Minibinder variants against a Porphyromonas DUF4494 family protein

Target, a DUF4494 family protein from Porphyromonas (possibly one domain of it): MDQISLVTARVVRRNEQYGYKLKGKGEQYLVRHQEGENPGDKVVEYLQPFAIEPIIIEAVRLEKGVDFLNQEEERERIYKCTVAYIVLNESTGKESKVRKGMYLYADDCQEALNCVEKSFGLAESAGVVSIAQTKIIELI

Starting binder: NDEDEEERREAFREYIAGKSLEELQQLLAFEQNDLAGLQRYLAEVEAKLAAGGKNPTYYRRFRKKLQKSIANTQREIAILEERIAEAAQ

Nothing here comes from a binding experiment; all structures and effects are computed predictions.

The first variant, A11R with K65R, was predicted to be neutral. Binder position 11, in helix 1, had no steady contact as alanine or arginine. In helix 3, Arg65 kept the lysine's contact with target Phe50 and salt bridge to Glu138, and formed hydrogen bonds to Tyr46 and the Ile137 backbone. The binder's Lys68 lost its salt bridge to target Glu76, which may have offset these gains. The starting design remained the baseline.

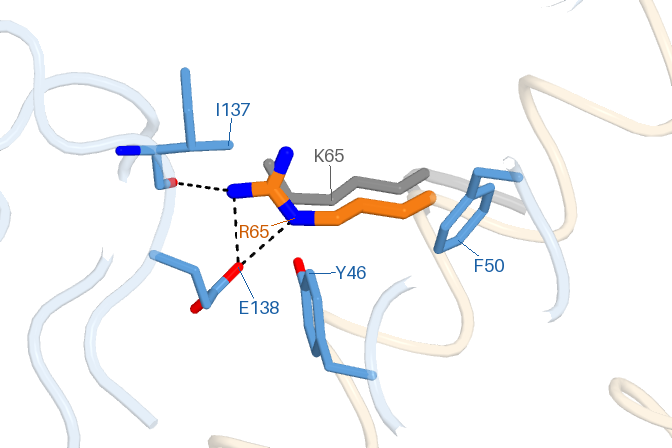
K65R with target Tyr46, Phe50, Ile137 and Glu138, showing the old side chain in gray, the new one in orange and target residues in blue. Here and below, any dashes link polar atoms that lie close in one sampled model; the text follows the consensus of the predictions, so the two can differ.

F62Y with S69Y, both in helix 3, was predicted to be beneficial. Tyr62 lay against target Tyr46, Pro49 and Phe50 as the phenylalanine had, and added a hydrogen bond to the Tyr46 backbone. Ser69 had touched only Phe50, whereas Tyr69 also reached the target's Arg14 and hydrogen-bonded to Arg13. Tyrosine probably suited both sites because it offers a nonpolar face together with a polar tip. This variant became the baseline, with both mutations carried forward.

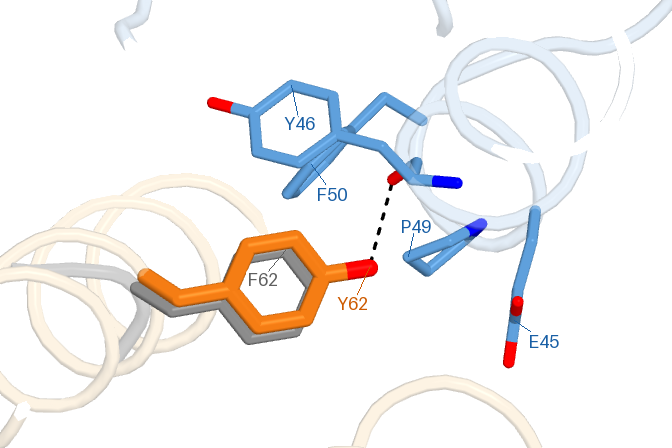
F62Y with target Glu45, Tyr46, Pro49 and Phe50.

The pairing of F12L and R61Q was predicted to be strongly deleterious. Leu12 in helix 1 preserved the phenylalanine's contact with target Tyr18. Arg61 in helix 3 had rested against target Tyr105 and formed a salt bridge with Glu138, but the shorter, uncharged Gln61 met only Glu74. That loss was the likelier cause, and new hydrogen bonds from the binder's Glu31 to target Gln17 and Tyr18 did not make up the difference.

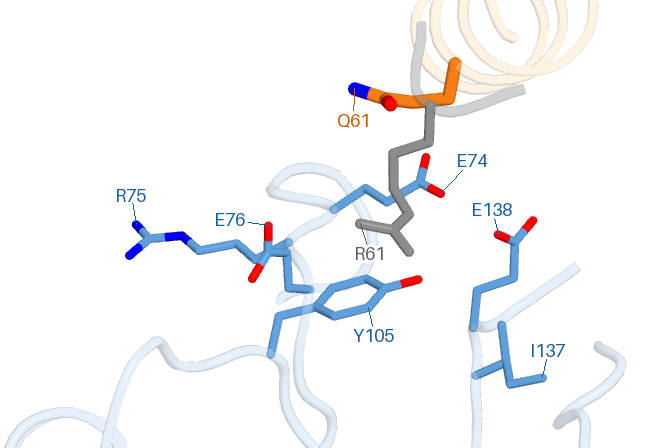
R61Q with target Glu74, Tyr105 and Glu138.

Y41F with Y62V was also predicted to be very harmful. Phe41 in helix 2 still lay against target Gln48 and Pro49. Val62 touched only Tyr46, giving up Pro49, Phe50 and the backbone hydrogen bond, which suggested that valine was too small to cover this nonpolar patch.

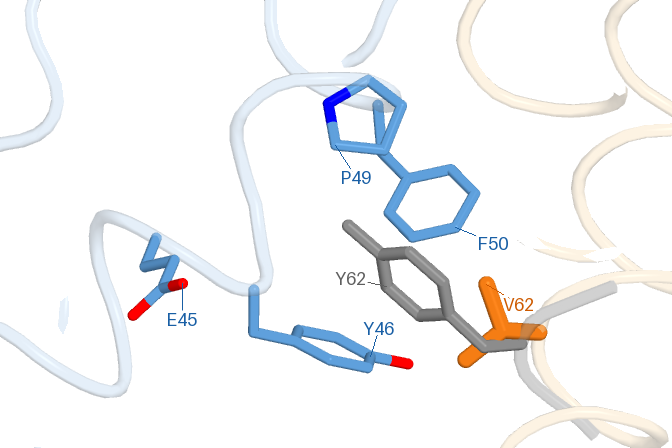
Y62V with target Tyr46, Pro49 and Phe50.

A variant carrying R61V and L66H was predicted to be highly deleterious. It could not be placed reliably on the target, so its contacts were unknown. Valine cannot reproduce the salt bridge from Arg61 to target Glu138, and histidine put a polar ring where Leu66, in helix 3, had covered target Pro49 and Phe50. Either change could have been responsible.

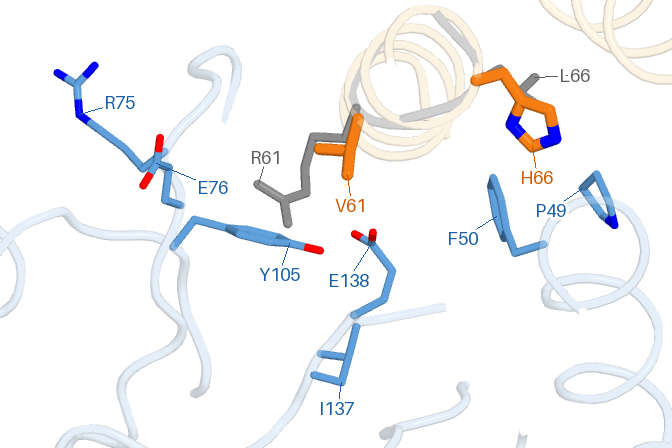
R61V and L66H, laid onto the baseline's pose, with target Pro49, Phe50, Tyr105 and Glu138.

Combining F12L with Y62L was predicted to be harmful. Leu12 again held its contact with target Tyr18. Leu62 reached Tyr46 and Phe50 but lost Pro49 and the backbone hydrogen bond, so it seemed only a partial substitute for tyrosine. Contacts around target Asn15, Tyr18 and Gly19 also shifted, complicating that reading.

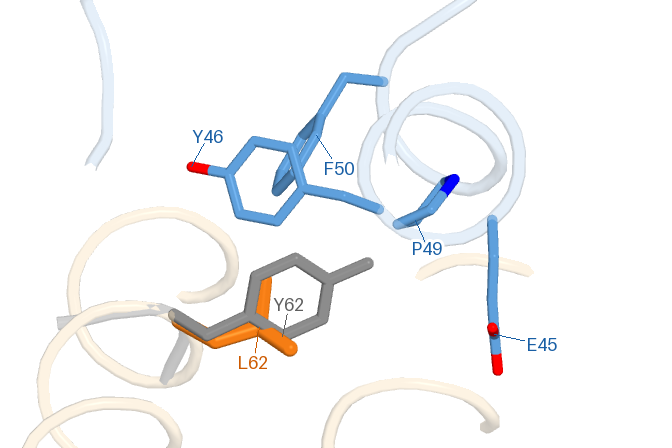
Y62L with target Tyr46, Pro49 and Phe50.

Y41K with R61Q was predicted to be severely deleterious. Lys41 kept target Pro49 but lost Gln48, while Gln61 only grazed Glu73 and Glu74, leaving Tyr105 and Glu138 behind. Removing a broad ring and a salt bridge together probably outweighed a new hydrogen bond from the binder's Thr57 to target Glu72.

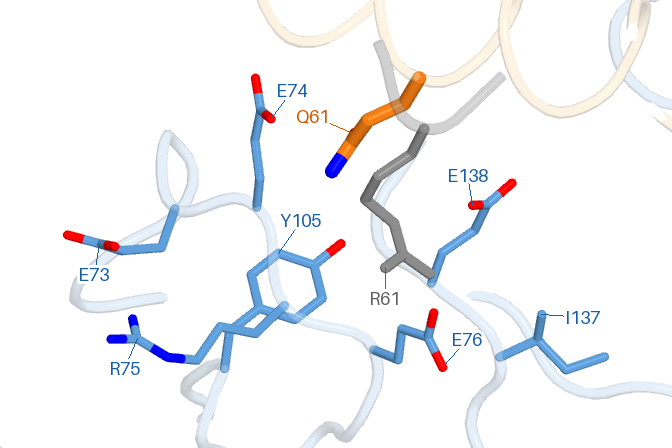
R61Q with target Glu73, Glu74, Tyr105 and Glu138.

The mutations Y62K and N72D were together predicted to be very harmful. Lys62 still met target Pro49 and Phe50 but lost both the side-chain contact and the hydrogen bond with Tyr46, and its charge was presumably a poor match for this patch. Further along helix 3, Asp72 made only marginal contact with target Asn15, against which the asparagine had rested.

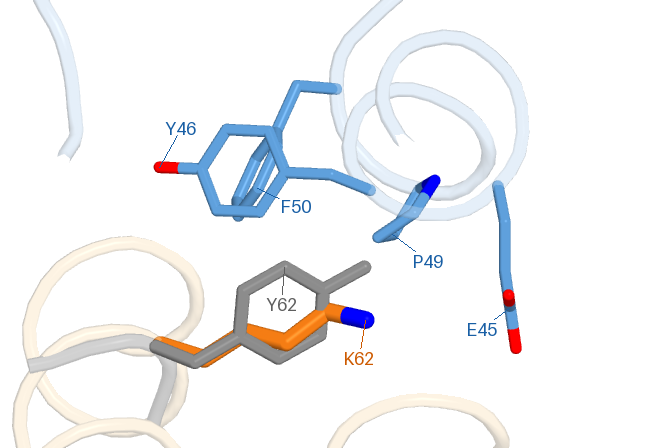
Y62K with target Tyr46, Pro49 and Phe50.

E31R with R61I was predicted to be deleterious. In helix 2, Glu31 had made no steady contact in the baseline, and Arg31 only brushed target Tyr18. Ile61 leaned on target Glu74 in place of Tyr105 and Glu138, and a nonpolar side chain was probably ill suited to these acidic surroundings. The contacts did not show why the penalty was smaller than for the earlier variants lacking Arg61.

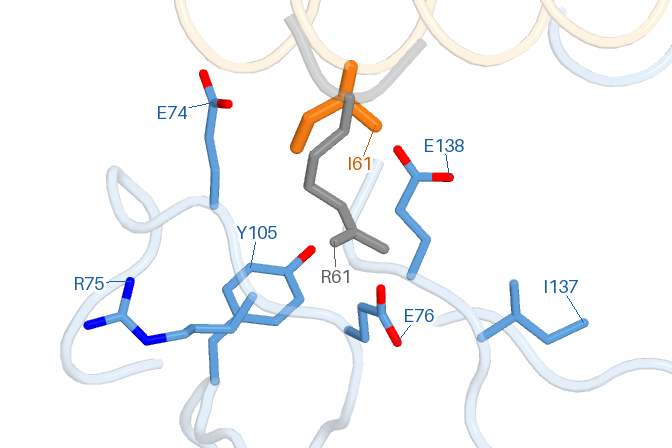
R61I with target Glu74, Tyr105 and Glu138.

For R61N with E76D, the effect was predicted to be strongly deleterious. Asn61 was at the limit of contact with target Glu74 and Glu138. The binder's Glu76, in helix 3, had hydrogen-bonded to target Asn15 and Tyr18 and lain against the latter, whereas Asp76 hardly reached either. Both replacements appeared too short, and the asparagine also lacked the charge for a salt bridge.

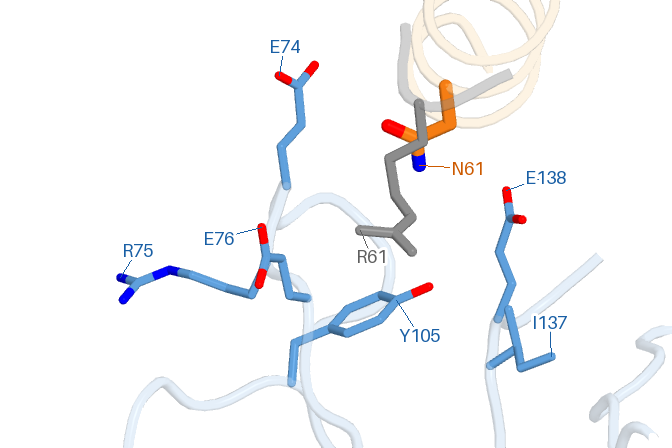
R61N with target Glu74, Tyr105 and Glu138.

T57K and R60Y, both in helix 3, were predicted to be highly harmful as a pair. Lys57 touched target Glu72 but lost the threonine's hydrogen bond to the Gln71 backbone. Arg60 had only skimmed target Glu74, and Tyr60 made no steady contact. The binder's Glu76 also let go of target Tyr18. These modest changes did not fully explain so large an effect.

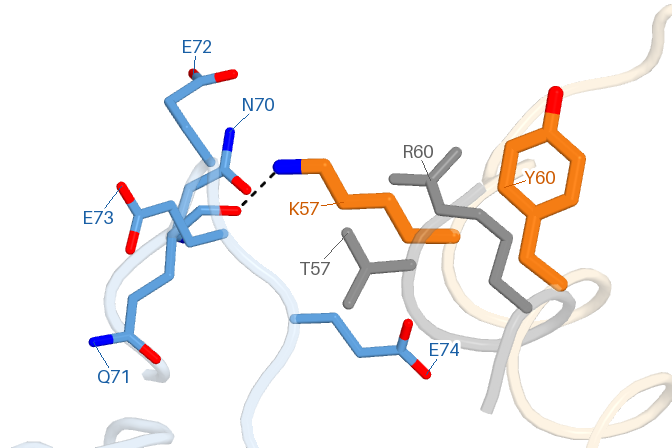
T57K and R60Y with target Gln71, Glu72 and Glu74.

F12H with Y58H was predicted to be harmful. His12 stayed against target Tyr18. In helix 3, His58 retained target Tyr46 and Ile140 but lost Glu138, and the binder's Arg61 still touched Glu138 but no longer formed a salt bridge with it. The smaller ring at position 58 may have unsettled that pairing, although F12H could also have contributed.

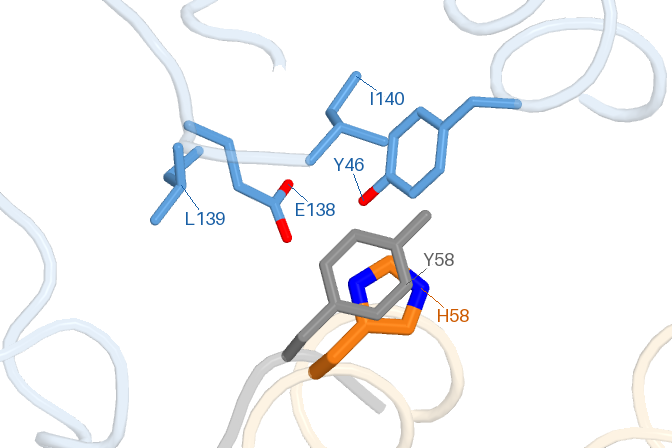
Y58H with target Tyr46, Glu138 and Ile140.

Introducing L38Q and L66Q was predicted to be severely deleterious. No dependable binding pose emerged. Leu38 in helix 2 had rested on target Pro49, and Leu66 on Pro49 and Phe50. Glutamine amides would be poorly satisfied against those rings, and might also have loosened the packing between the binder's own helices.

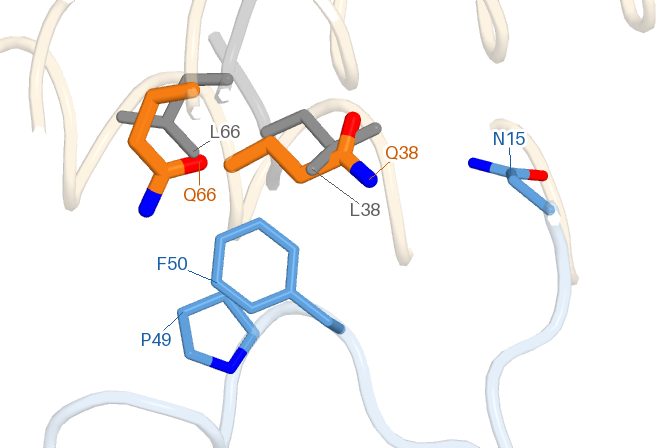
L38Q and L66Q with target Asn15, Pro49 and Phe50.

K65R with L66I was predicted to be harmless, though no improvement. Arg65 kept the lysine's interactions with target Tyr46, Phe50 and Glu138 and again added a hydrogen bond to the Ile137 backbone. Ile66 covered Pro49 and Phe50 as leucine had. Preserving the charge at one site and the nonpolar bulk at the other seemed sufficient. Neither mutation was carried forward.

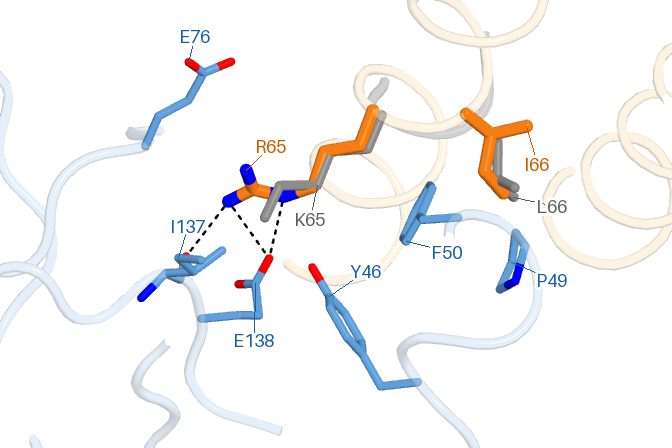
K65R and L66I with target Tyr46, Pro49, Phe50, Ile137 and Glu138.

The variant with Y15W and R61M was predicted to be very harmful. In helix 1, Trp15 kept target Tyr18 but lost Gly19. Met61 settled against target Glu74, away from Tyr105 and Glu138. Methionine is long and flexible but uncharged, which suggested that length alone could not replace the arginine.

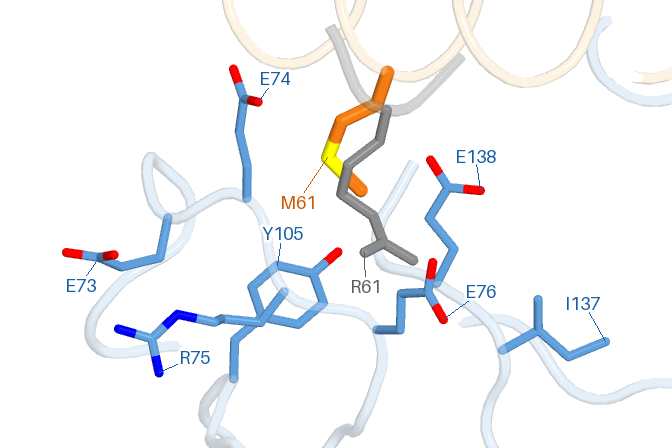
R61M with target Glu74, Tyr105 and Glu138.

Y15H with Y62M was predicted to be strongly deleterious. His15 contacted target Tyr20 instead of Tyr18 and Gly19. Met62, like leucine before it, touched Tyr46 and Phe50 without Pro49 or the backbone hydrogen bond. The variant thus gave up contacts at two separate patches, and both losses may have counted.

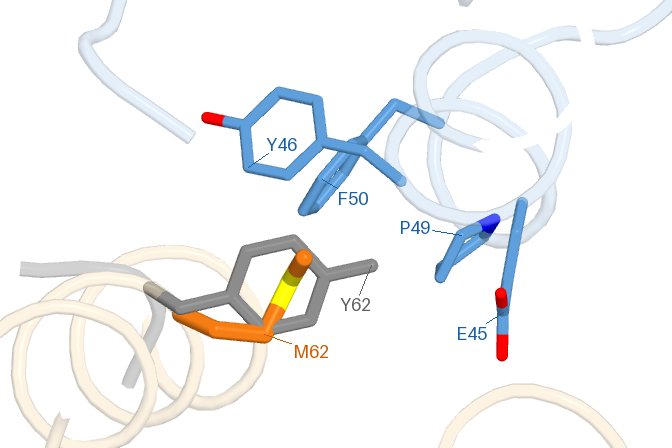
Y62M with target Tyr46, Pro49 and Phe50.

Paired instead with K64N, Y62M was again predicted to be highly deleterious. Met62 showed the same reduced contacts, and the binder's Leu38 also lost target Pro49. In helix 3, Asn64 gained a hydrogen bond to target Glu73, where the lysine had only grazed target Glu76. Similar results with different partners pointed toward the loss of Tyr62, without isolating it.

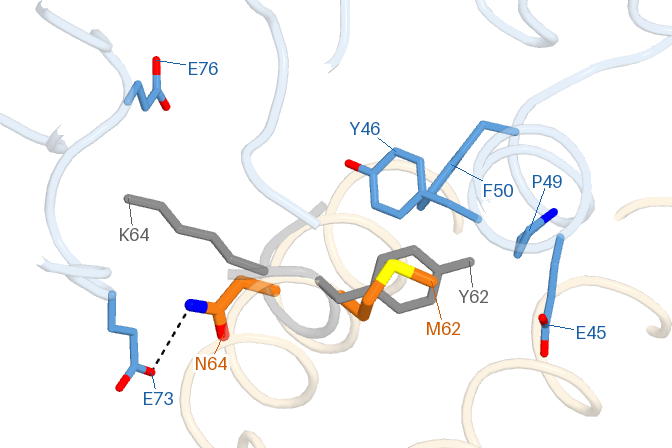
Y62M and K64N with target Tyr46, Pro49, Phe50, Glu73 and Glu76.

A11R with F30K was predicted to be helpful. Position 11 stayed peripheral, brushing target Gly19 as arginine instead of Tyr18 as alanine. Phe30 in helix 2 had made no steady contact, whereas Lys30 hydrogen-bonded to target Gln17 and Tyr18, despite lying near the positive charge of Arg14. The binder's Leu27 and Glu31 also engaged Tyr18, and its Arg8 met Asn15, while Tyr15 lost target Gly19 and binder Glu76 lost its hydrogen bond to Tyr18. The lysine's polar contacts were the likelier source of the gain, though it was not tested alone. This variant became the baseline.

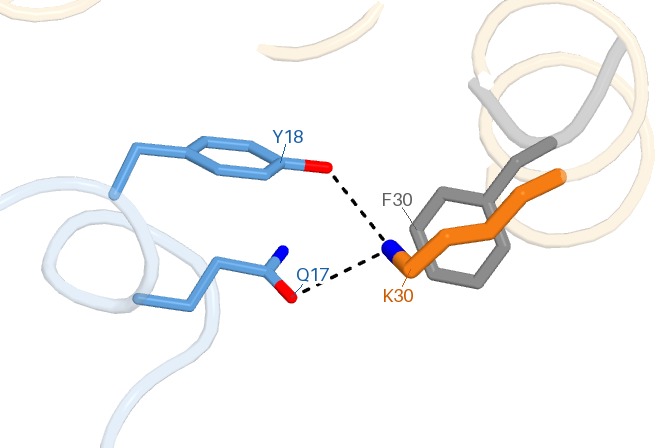
F30K with target Gln17 and Tyr18.

R11L with L27I was predicted to be neutral. Leu11 was as marginal as the arginine, skimming target Tyr18 and Gly19. In helix 2, Ile27 made only slight contact with Tyr18, against which leucine had rested. Neither side chain appeared critical, and the baseline was retained.

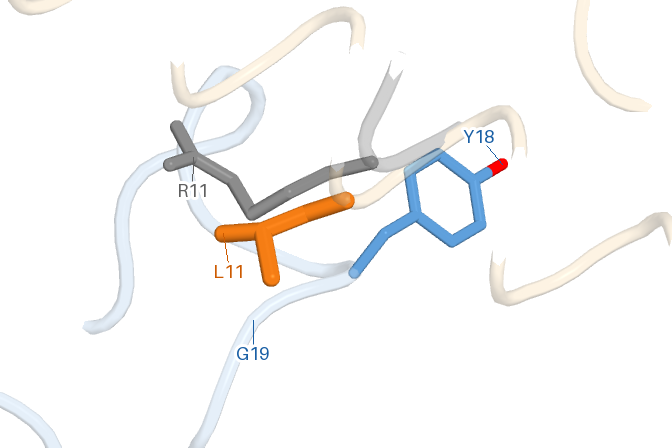
R11L with target Tyr18 and Gly19.

The best design overall carried A11R, F30K, F62Y and S69Y, and was predicted, with a well-defined interface, to be a large improvement on the start: NDEDEEERRERFREYIAGKSLEELQQLLAKEQNDLAGLQRYLAEVEAKLAAGGKNPTYYRRYRKKLQKYIANTQREIAILEERIAEAAQ

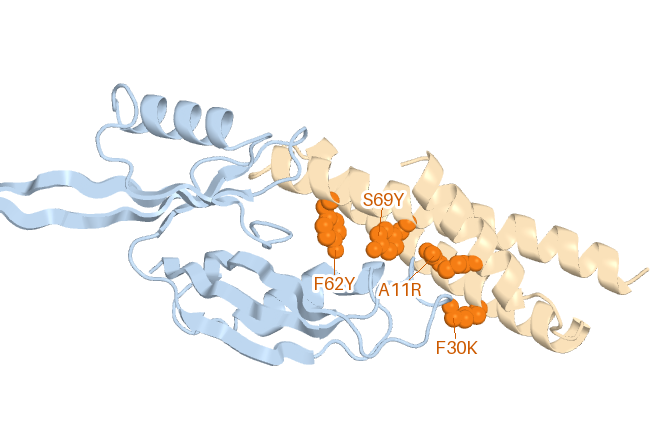
The final complex, with the target in pale blue, the binder in pale orange and side chains that differ from the start as orange spheres.

Taken together, the predictions favored ring-bearing and nonpolar side chains over the target's Tyr46, Pro49 and Phe50. Binder position 62 did best with tyrosine, which covered that patch and bonded to its backbone, and Tyr69 extended the coverage toward target Arg13 and Arg14. Leucine or isoleucine suited position 66, supported by Leu38, Tyr41 and Tyr58. Beside this patch, the target's Glu138 favored long, positive side chains: arginine at binder position 61, and lysine or arginine at 65.

At the target loop from Arg14 to Tyr18, the predictions favored a mixed surface. Binder Lys30 and Glu31 supplied hydrogen bonds, Asp34 formed a salt bridge to Arg14, and Phe12, Tyr15, Leu27 and Glu76 surrounded Tyr18. Binder position 11 appeared tolerant. The changes to avoid were uncharged residues at 61, nonaromatic residues at 62 and polar residues at 38 or 66, bearing in mind that every mutation was assessed alongside another.